# Editing a minibinder against an IraD/Gp25-like domain

The binder covered a largely helical surface of an IraD/Gp25-like domain-containing protein, along with neighbouring loops and a little strand. On this surface, aromatic side chains, a cysteine and a proline lay among acidic and basic groups.

Target sequence: MQISDVQISFDGDSTELEDIARCVRNIILTPAGTCPLYRDFGISYDSVSHPVQVAMNEVALEIMEKIEKYEPRVDSCEVSFEGTDEVAVMNGSLKAKVVCSLA

Starting minibinder, 92 residues: SLKEYILDLLFEITMAVVDASDEETKKYIPILVSIAKKYPDESILYHIAWILYAIAKDHPSLKEEVKKIFKEGEEWKELIKKIPRLRDLVYN

Backbone model:
Amino acid sequence: MQISDVQISFDGDSTELEDIARCVRNIILTPAGTCPLYRDFGISYDSVSHPVQVAMNEVALEIMEKIEKYEPRVDSCEVSFEGTDEVAVMNGSLKAKVVCSLA
Amino acid sequence: SLKEYILDLLFEITMAVVDASDEETKKYIPILVSIAKKYPDESILYHIAWILYAIAKDHPSLKEEVKKIFKEGEEWKELIKKIPRLRDLVYN
Repeated sequence: MQISDVQISFDGDSTELEDIARCVRNIILTPAGTCPLYRDFGISYDSVSHPVQVAMNEVALEIMEKIEKYEPRVDSCEVSFEGTDEVAVMNGSLKAKVVCSLA
Repeated sequence: SLKEYILDLLFEITMAVVDASDEETKKYIPILVSIAKKYPDESILYHIAWILYAIAKDHPSLKEEVKKIFKEGEEWKELIKKIPRLRDLVYN
């Protein structure tokens, strides 16, 4: 299971949103450990063989945590997943919908 | 574009200061100030202001240095007026 697509929307000023969205997208779409100098950067997917709803909740919480850590222009966000059933999620393709509130 | 390159560099600096020591983080402050002076674009200043805020929040030993930068630089005044967290940092 990995996130392969991200839809980001904002509750805030539109002049800065394009760059913030690009940075948030980088946080979500980068698997942790692939940046040699910044191994914690990105999403680790430390979920084990949990039920799929638990694993998705854990990924959502990690997304929220990493945005707070790596994107100070965002105050908070809400994460959901679109168009997923258990088989589609287990076969790899997960689409995240992230609603960000600006700080 | 040059602006996009600078915004990418600012994101890399953000990654570098997360989980960094006070000593390593302090080295980035003059770099951020230099970029702000050379490229006083609204988006660049906005991004730098939030990086400096995060430094002050996560590294208490650097907080007074960051407050001084915000107080002394004319380029920050509009952002401090508009952003409550920056006002709180600078004046509290």

The binder's first helix ran past the target's Asp19, Arg22 and Cys23 to its aromatic residues Tyr38, Phe41 and Tyr70. The third helix covered the target's Glu16, Pro72 and Arg73, and the sixth reached its Asp75.

All structures and binding outcomes here came from a model, and none was measured. Each round edited the best design so far, called the parent, and was compared with it.

## Round 1: W50L

W50L sharply reduced predicted binding. In the parent's third helix, Trp50 lay against the target's Pro72, Arg73 and Ala103, whereas the variant could not be placed reliably on the target. Leucine probably offered too little surface to replace the broad indole ring.

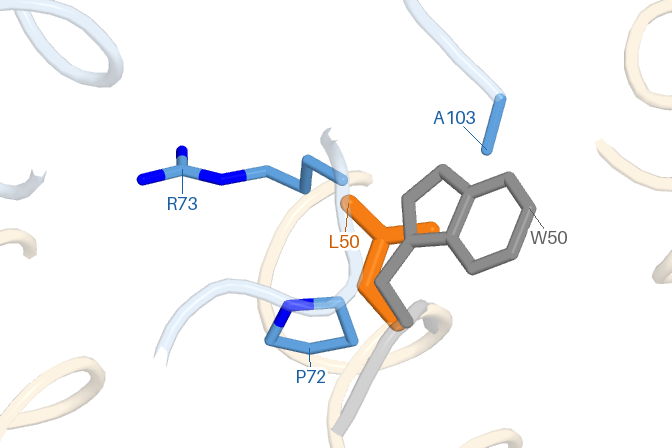
W50L laid onto the parent's pose, with the old side chain gray, the new one orange, and target Pro72, Arg73 and Ala103 blue. Each close-up shows one of several predicted models, with close polar atoms joined by dashes; the text counts only contacts that most of the models share.

## Round 2: L7F

With L7F, predicted binding was greatly reduced. Leu7, in the binder's first helix, had rested on target Asp19, and no dependable binding pose emerged with phenylalanine. The larger, rigid ring may not have fitted there.

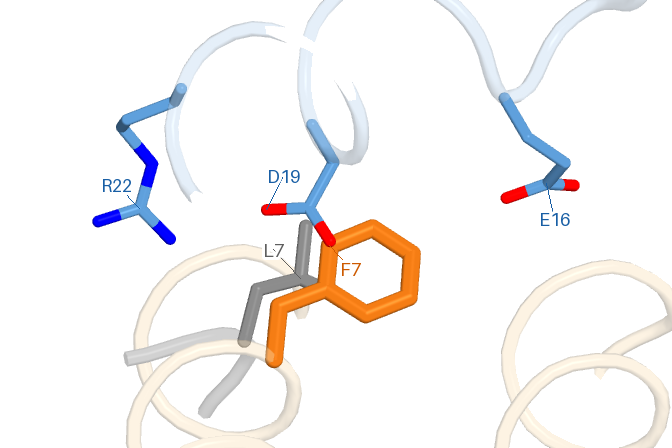
L7F beside target Glu16, Asp19 and Arg22.

## Round 3: F11Y and M15S

Together, F11Y and M15S reduced predicted binding severely. The binder's Phe11 had touched target Cys23, Asn26, Ile27 and Phe41, while its Met15 lay among target Tyr38, Phe41 and Tyr70. The variant's placement was uncertain. Burying a new hydroxyl or losing methionine's nonpolar reach could each have been responsible.

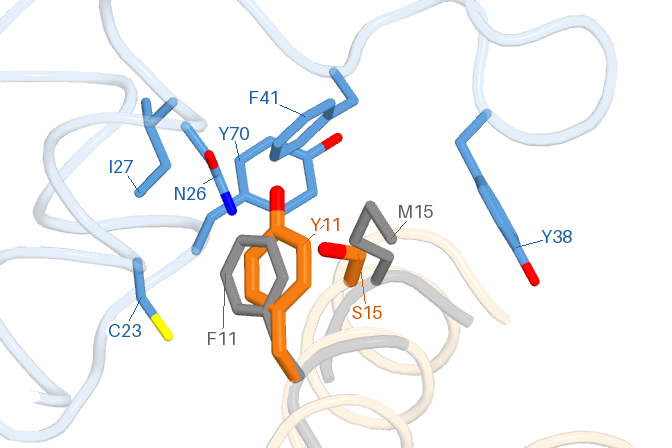
F11Y and M15S laid onto the parent's pose, with target Cys23, Asn26, Ile27, Tyr38, Phe41 and Tyr70.

## Round 4: E75P

E75P reduced predicted binding. Neither residue at this site in the binder's fifth helix made a lasting target contact, so contacts did not explain the result. Proline lacks a backbone amide hydrogen and may have disturbed the helix.

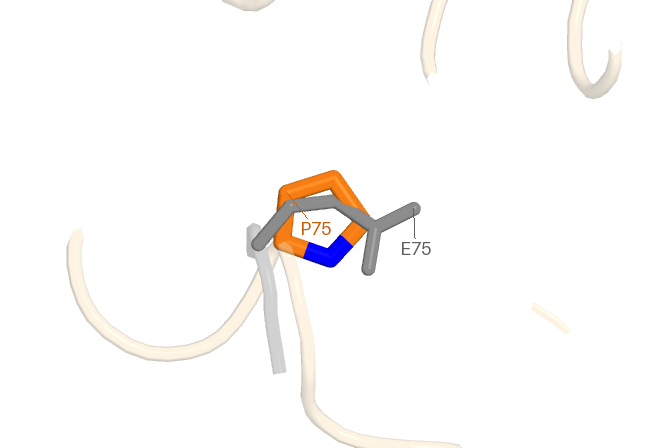
E75P, with no target residue near enough to draw.

## Round 5: V18F

A large reduction in predicted binding followed V18F. In the binder's first helix, Val18 had sat against target Lys69 and Tyr70, but with phenylalanine the model found no convincing arrangement of the complex. A space suited to valine was perhaps too tight for a ring.

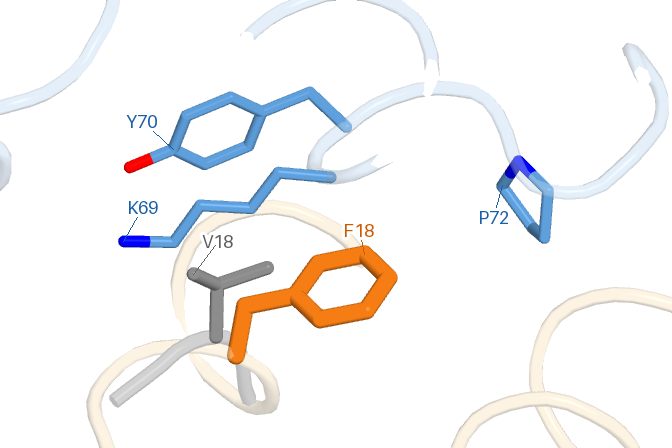
V18F near target Lys69, Tyr70 and Pro72.

## Round 6: H47Y

H47Y improved predicted binding and was carried forward. In the binder's third helix, His47 had both leaned on target Arg73 and hydrogen-bonded to it. Tyrosine kept the packing without the bond, which suggested that an aromatic face against arginine mattered more. Elsewhere, target Pro72 gained contact with binder Thr14 and lost it with binder Ala54.

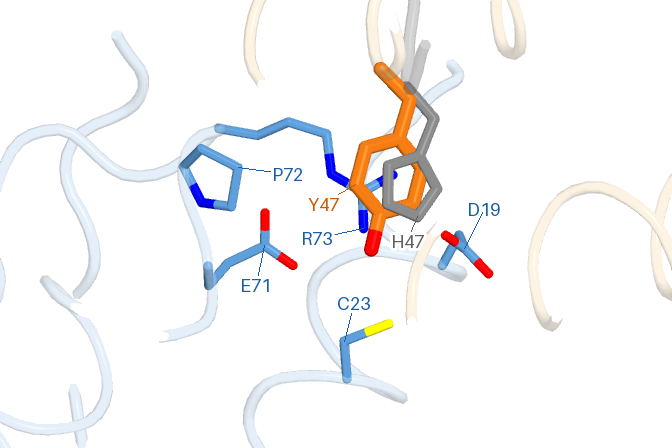
H47Y among target Asp19, Cys23, Glu71, Pro72 and Arg73.

## Round 7: E12A and R85Q

E12A with R85Q left predicted binding much reduced. The binder's Glu12 had only grazed target Tyr38, and alanine made no lasting contact. The binder's Arg85 had formed a salt bridge with target Asp75, whereas neutral glutamine merely brushed target Ala103. Losing the charge pair seemed the likelier cause, though neither edit was tried alone.

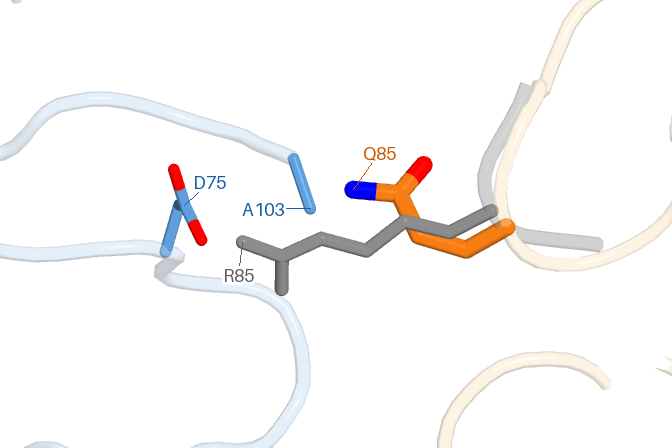
R85Q with target Asp75 and Ala103.

## Round 8: F11I

F11I reduced predicted binding drastically. The parent's Phe11 lay against target Cys23, Asn26 and Phe41, and the isoleucine variant had no trustworthy pose. Isoleucine is also hydrophobic, but it branches next to the backbone, a shape that may have suited this site poorly.

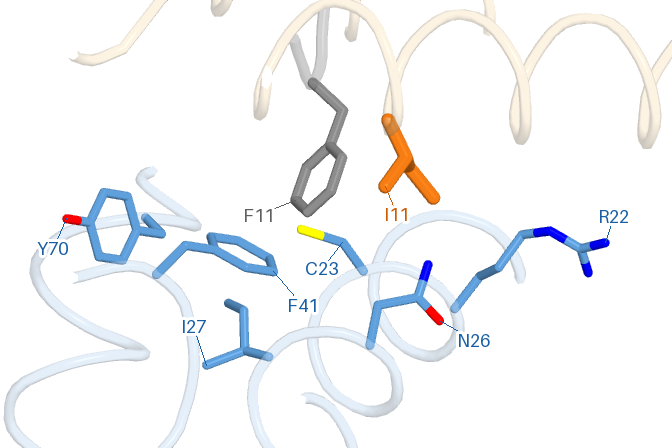
F11I facing target Arg22, Cys23, Asn26, Ile27, Phe41 and Tyr70.

## Round 9: Y47R and W50Y

After Y47R and W50Y, predicted binding was heavily reduced. Like the tyrosine before it, binder Arg47 lay against target Arg73, now bringing like charges together, although it also formed a salt bridge with target Asp19. Binder Tyr50 kept tryptophan's partners and added a hydrogen bond to the backbone of target Ala103. Repulsion, the smaller ring at position 50, or both may have outweighed the new bonds.

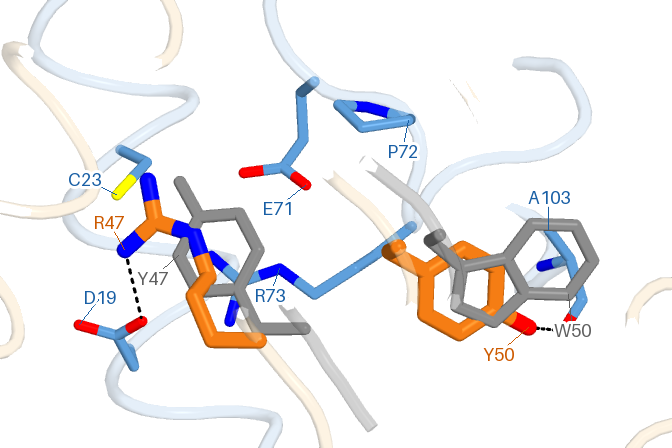
Y47R and W50Y with target Asp19, Cys23, Glu71, Pro72, Arg73 and Ala103.

## Round 10: F11L and Y46H

The pair F11L and Y46H reduced predicted binding. Binder Leu11 still reached target Cys23 but no longer Asn26 or Phe41. In the third helix, binder His46 stayed against target Glu16 and hydrogen-bonded to it, but lost tyrosine's contact with target Arg73. Binder Ser43 also lost its own bond to that glutamate. Thinner packing at either edited site could have explained the result.

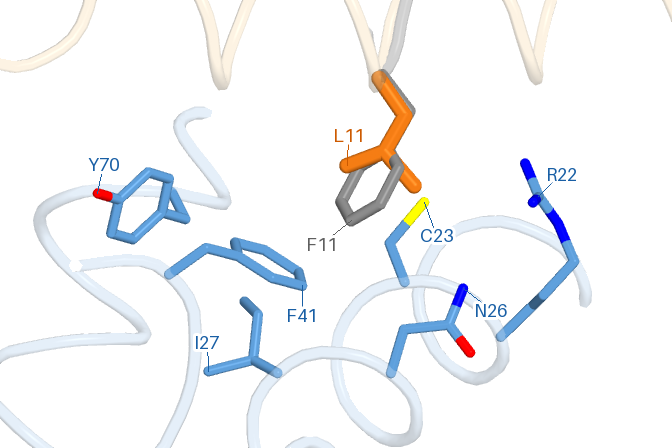
F11L beside target Arg22, Cys23, Asn26, Ile27, Phe41 and Tyr70.

## Round 11: Y47R

On its own, Y47R greatly reduced predicted binding. The new arginine again paired with target Asp19 while sitting close to the positive target Arg73, and binder Thr14 lost contact with target Tyr70 and Pro72. The salt bridge apparently could not repay the repulsion and the missing ring. This edit could have accounted for round 9, leaving the effect of W50Y unresolved.

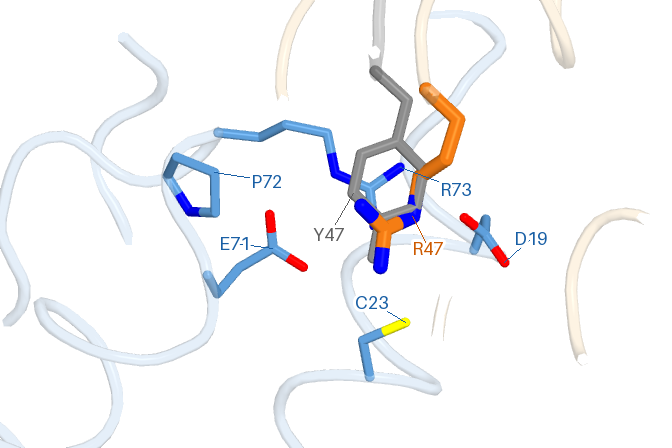
Y47R among target Asp19, Cys23, Glu71, Pro72 and Arg73.

## Round 12: F11Q and W76Y

With F11Q and W76Y, predicted binding was improved, and both edits entered the parent. Binder Gln11 gave up phenylalanine's contact with target Phe41 but stayed against target Cys23, hydrogen-bonding to that residue's backbone and to target Asn26. An amide can both donate and accept hydrogen bonds, which plausibly suited this partly polar site. Binder Glu12 also settled against target Tyr38, and binder Tyr47 against target Cys23.

Position 76, in the binder's fifth helix, had no persistent target contact before or after. Glutamine offered the more visible explanation, but the two contributions were not separated.

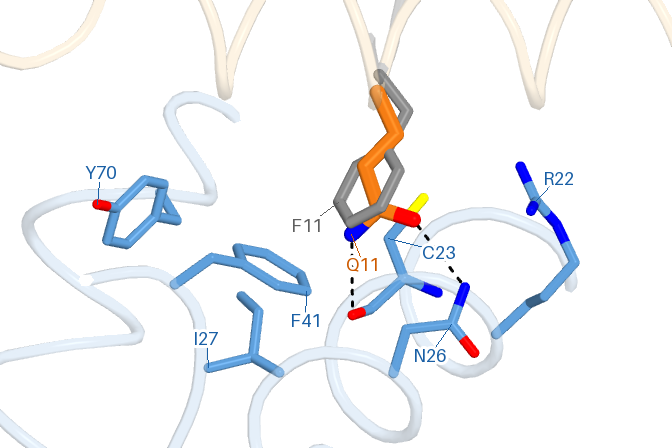
F11Q facing target Arg22, Cys23, Asn26, Ile27, Phe41 and Tyr70.

## Round 13: Q11M and S43R

Combining Q11M with S43R reduced predicted binding steeply. Binder Met11 touched target Asp19 and Cys23 but made none of glutamine's hydrogen bonds. Binder Arg43 traded serine's bond to target Glu16 for a salt bridge with target Asp19, and binder Tyr46 also came away from that glutamate. Lost hydrogen bonds on either helix may have been to blame.

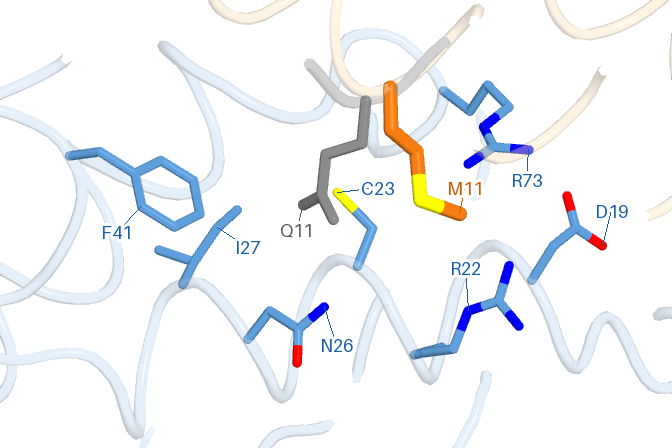
Q11M with target Asp19, Arg22, Cys23, Asn26, Ile27, Phe41 and Arg73.

## Round 14: A16M

For A16M, predicted binding was reduced. Alanine and methionine at this site in the binder's first helix both rested on target Tyr38, so the contacts gave no clear reason. The longer, flexible chain found no additional partner.

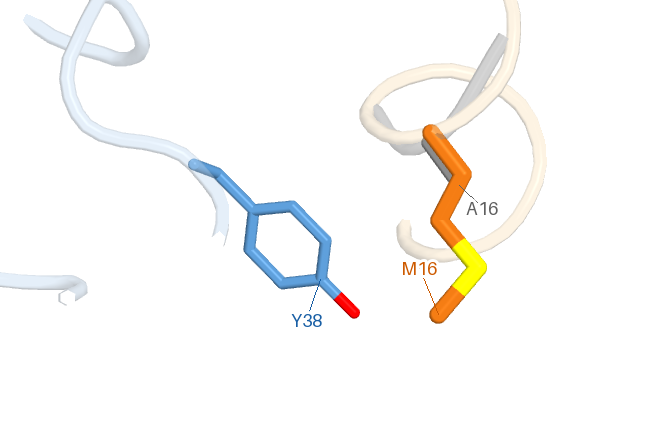
A16M next to target Tyr38.

## Round 15: P30E

P30E improved predicted binding, and the variant became the parent. Neither proline nor glutamate at this site in the binder's second helix held a target contact, and the salt bridge from binder Asp19 to target Lys69 disappeared. The contacts therefore left the gain unexplained. Removing a proline may have steadied the helix.

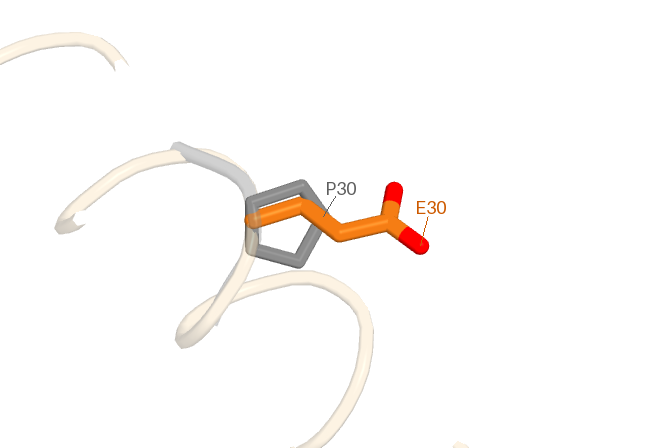
P30E, with no target residue within drawing range.

## Round 16: L7H and E42N

L7H and E42N jointly reduced predicted binding. Binder His7 kept leucine's contact with target Asp19 and added a hydrogen bond to it. In the binder's third helix, Asn42 removed a negative charge near target Glu16 and made no lasting contact. Both changes looked helpful, so the contacts did not account for the outcome. One possibility was that both new residues favor helices less than those they replaced.

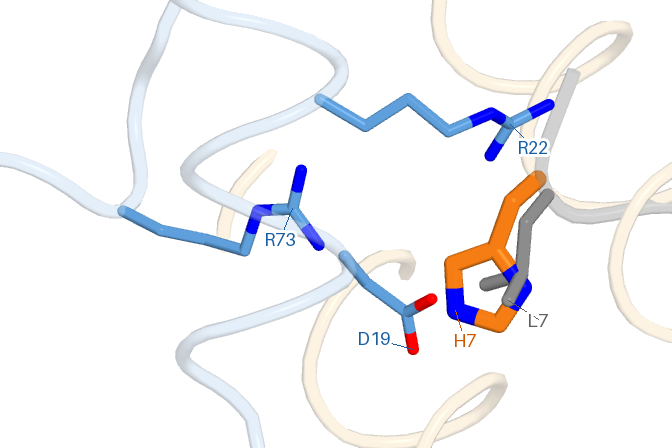
L7H beside target Asp19, Arg22 and Arg73.

## Round 17: Q11L

Q11L led to reduced predicted binding. Leucine still touched target Cys23, but the hydrogen bonds to that residue's backbone and to target Asn26 were gone, as was the contact between binder Tyr47 and the cysteine. As a lone edit, it supported the inference that glutamine's amide was useful here.

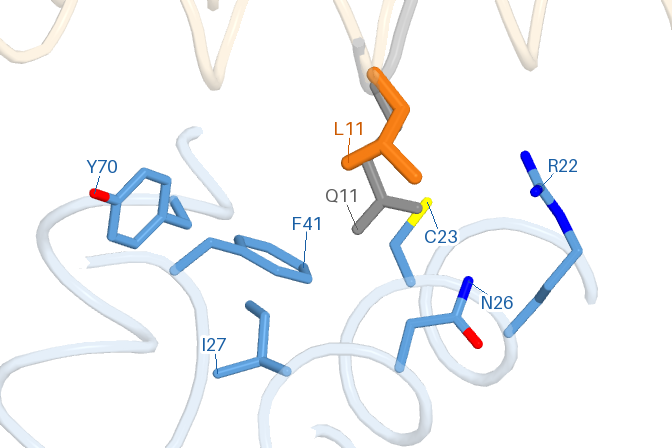
Q11L facing target Arg22, Cys23, Asn26, Ile27, Phe41 and Tyr70.

## Round 18: I51R

With I51R, predicted binding was strongly reduced. Ile51, in the binder's third helix, had only skimmed target Pro72. Arginine lay against that proline and hydrogen-bonded to the backbone of target Tyr70. Binder Asp19 regained its salt bridge with target Lys69, while binder Tyr47 left target Cys23. These contacts explained so large a loss poorly, but isoleucine may have supported the binder's own core.

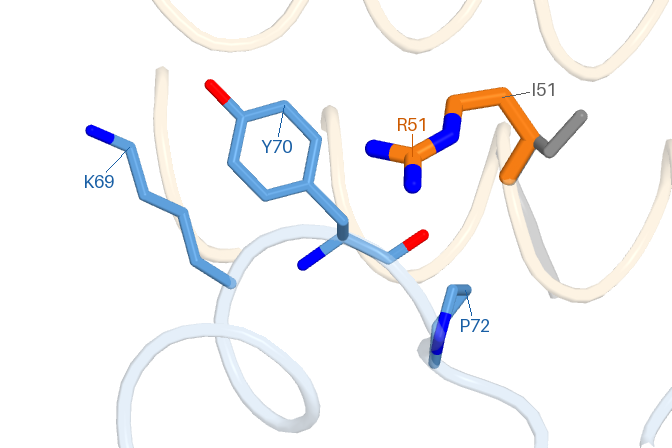
I51R near target Lys69, Tyr70 and Pro72.

## The design with F11Q, P30E, H47Y and W76Y

The best design came from round 15 and carried F11Q, P30E, H47Y and W76Y. Its predicted binding was greatly improved over the start, and its interface was modelled with confidence.

Final sequence: SLKEYILDLLQEITMAVVDASDEETKKYIEILVSIAKKYPDESILYYIAWILYAIAKDHPSLKEEVKKIFKEGEEYKELIKKIPRLRDLVYN

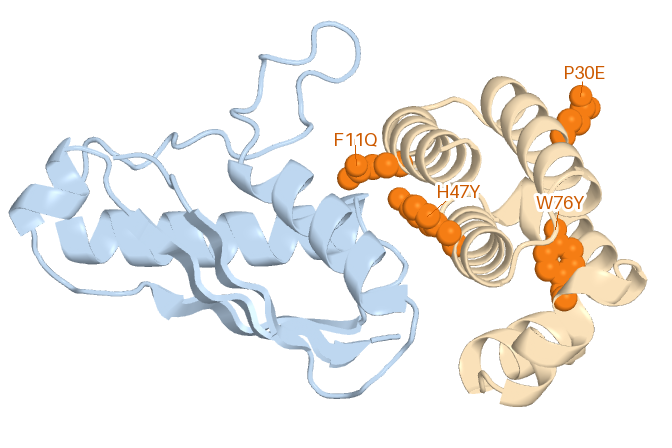
The whole final complex, with the target pale blue, the binder pale orange, and side chains that differ from the start as orange spheres.

## What the predictions favored

On the binder's first helix, the predictions favored Leu7 against target Asp19, compact Val18 against target Lys69 and Tyr70, and small Ala16 beside target Tyr38. At binder position 11, the best design used glutamine to hydrogen-bond with target Cys23 and Asn26. It also kept nonpolar Met15 among the target's aromatic rings, although that position was never edited alone.

On the binder's third helix, they favored aromatic faces over the target's Arg73 and Pro72, with tyrosine at 47 and tryptophan at 50. Binder Ser43 and Tyr46 met target Glu16, and salt bridges joined binder Asp8 to target Arg22 and binder Arg85 to target Asp75, though none of these was tested in isolation. Away from the interface, glutamate was preferred to proline at binder positions 30 and 75.

The predictions argued against phenylalanine at binder positions 7 and 18, isoleucine or leucine at 11, methionine at 16 and leucine at 50. They also disfavored arginine at 47 or 51, even though it brought a new salt bridge or hydrogen bond.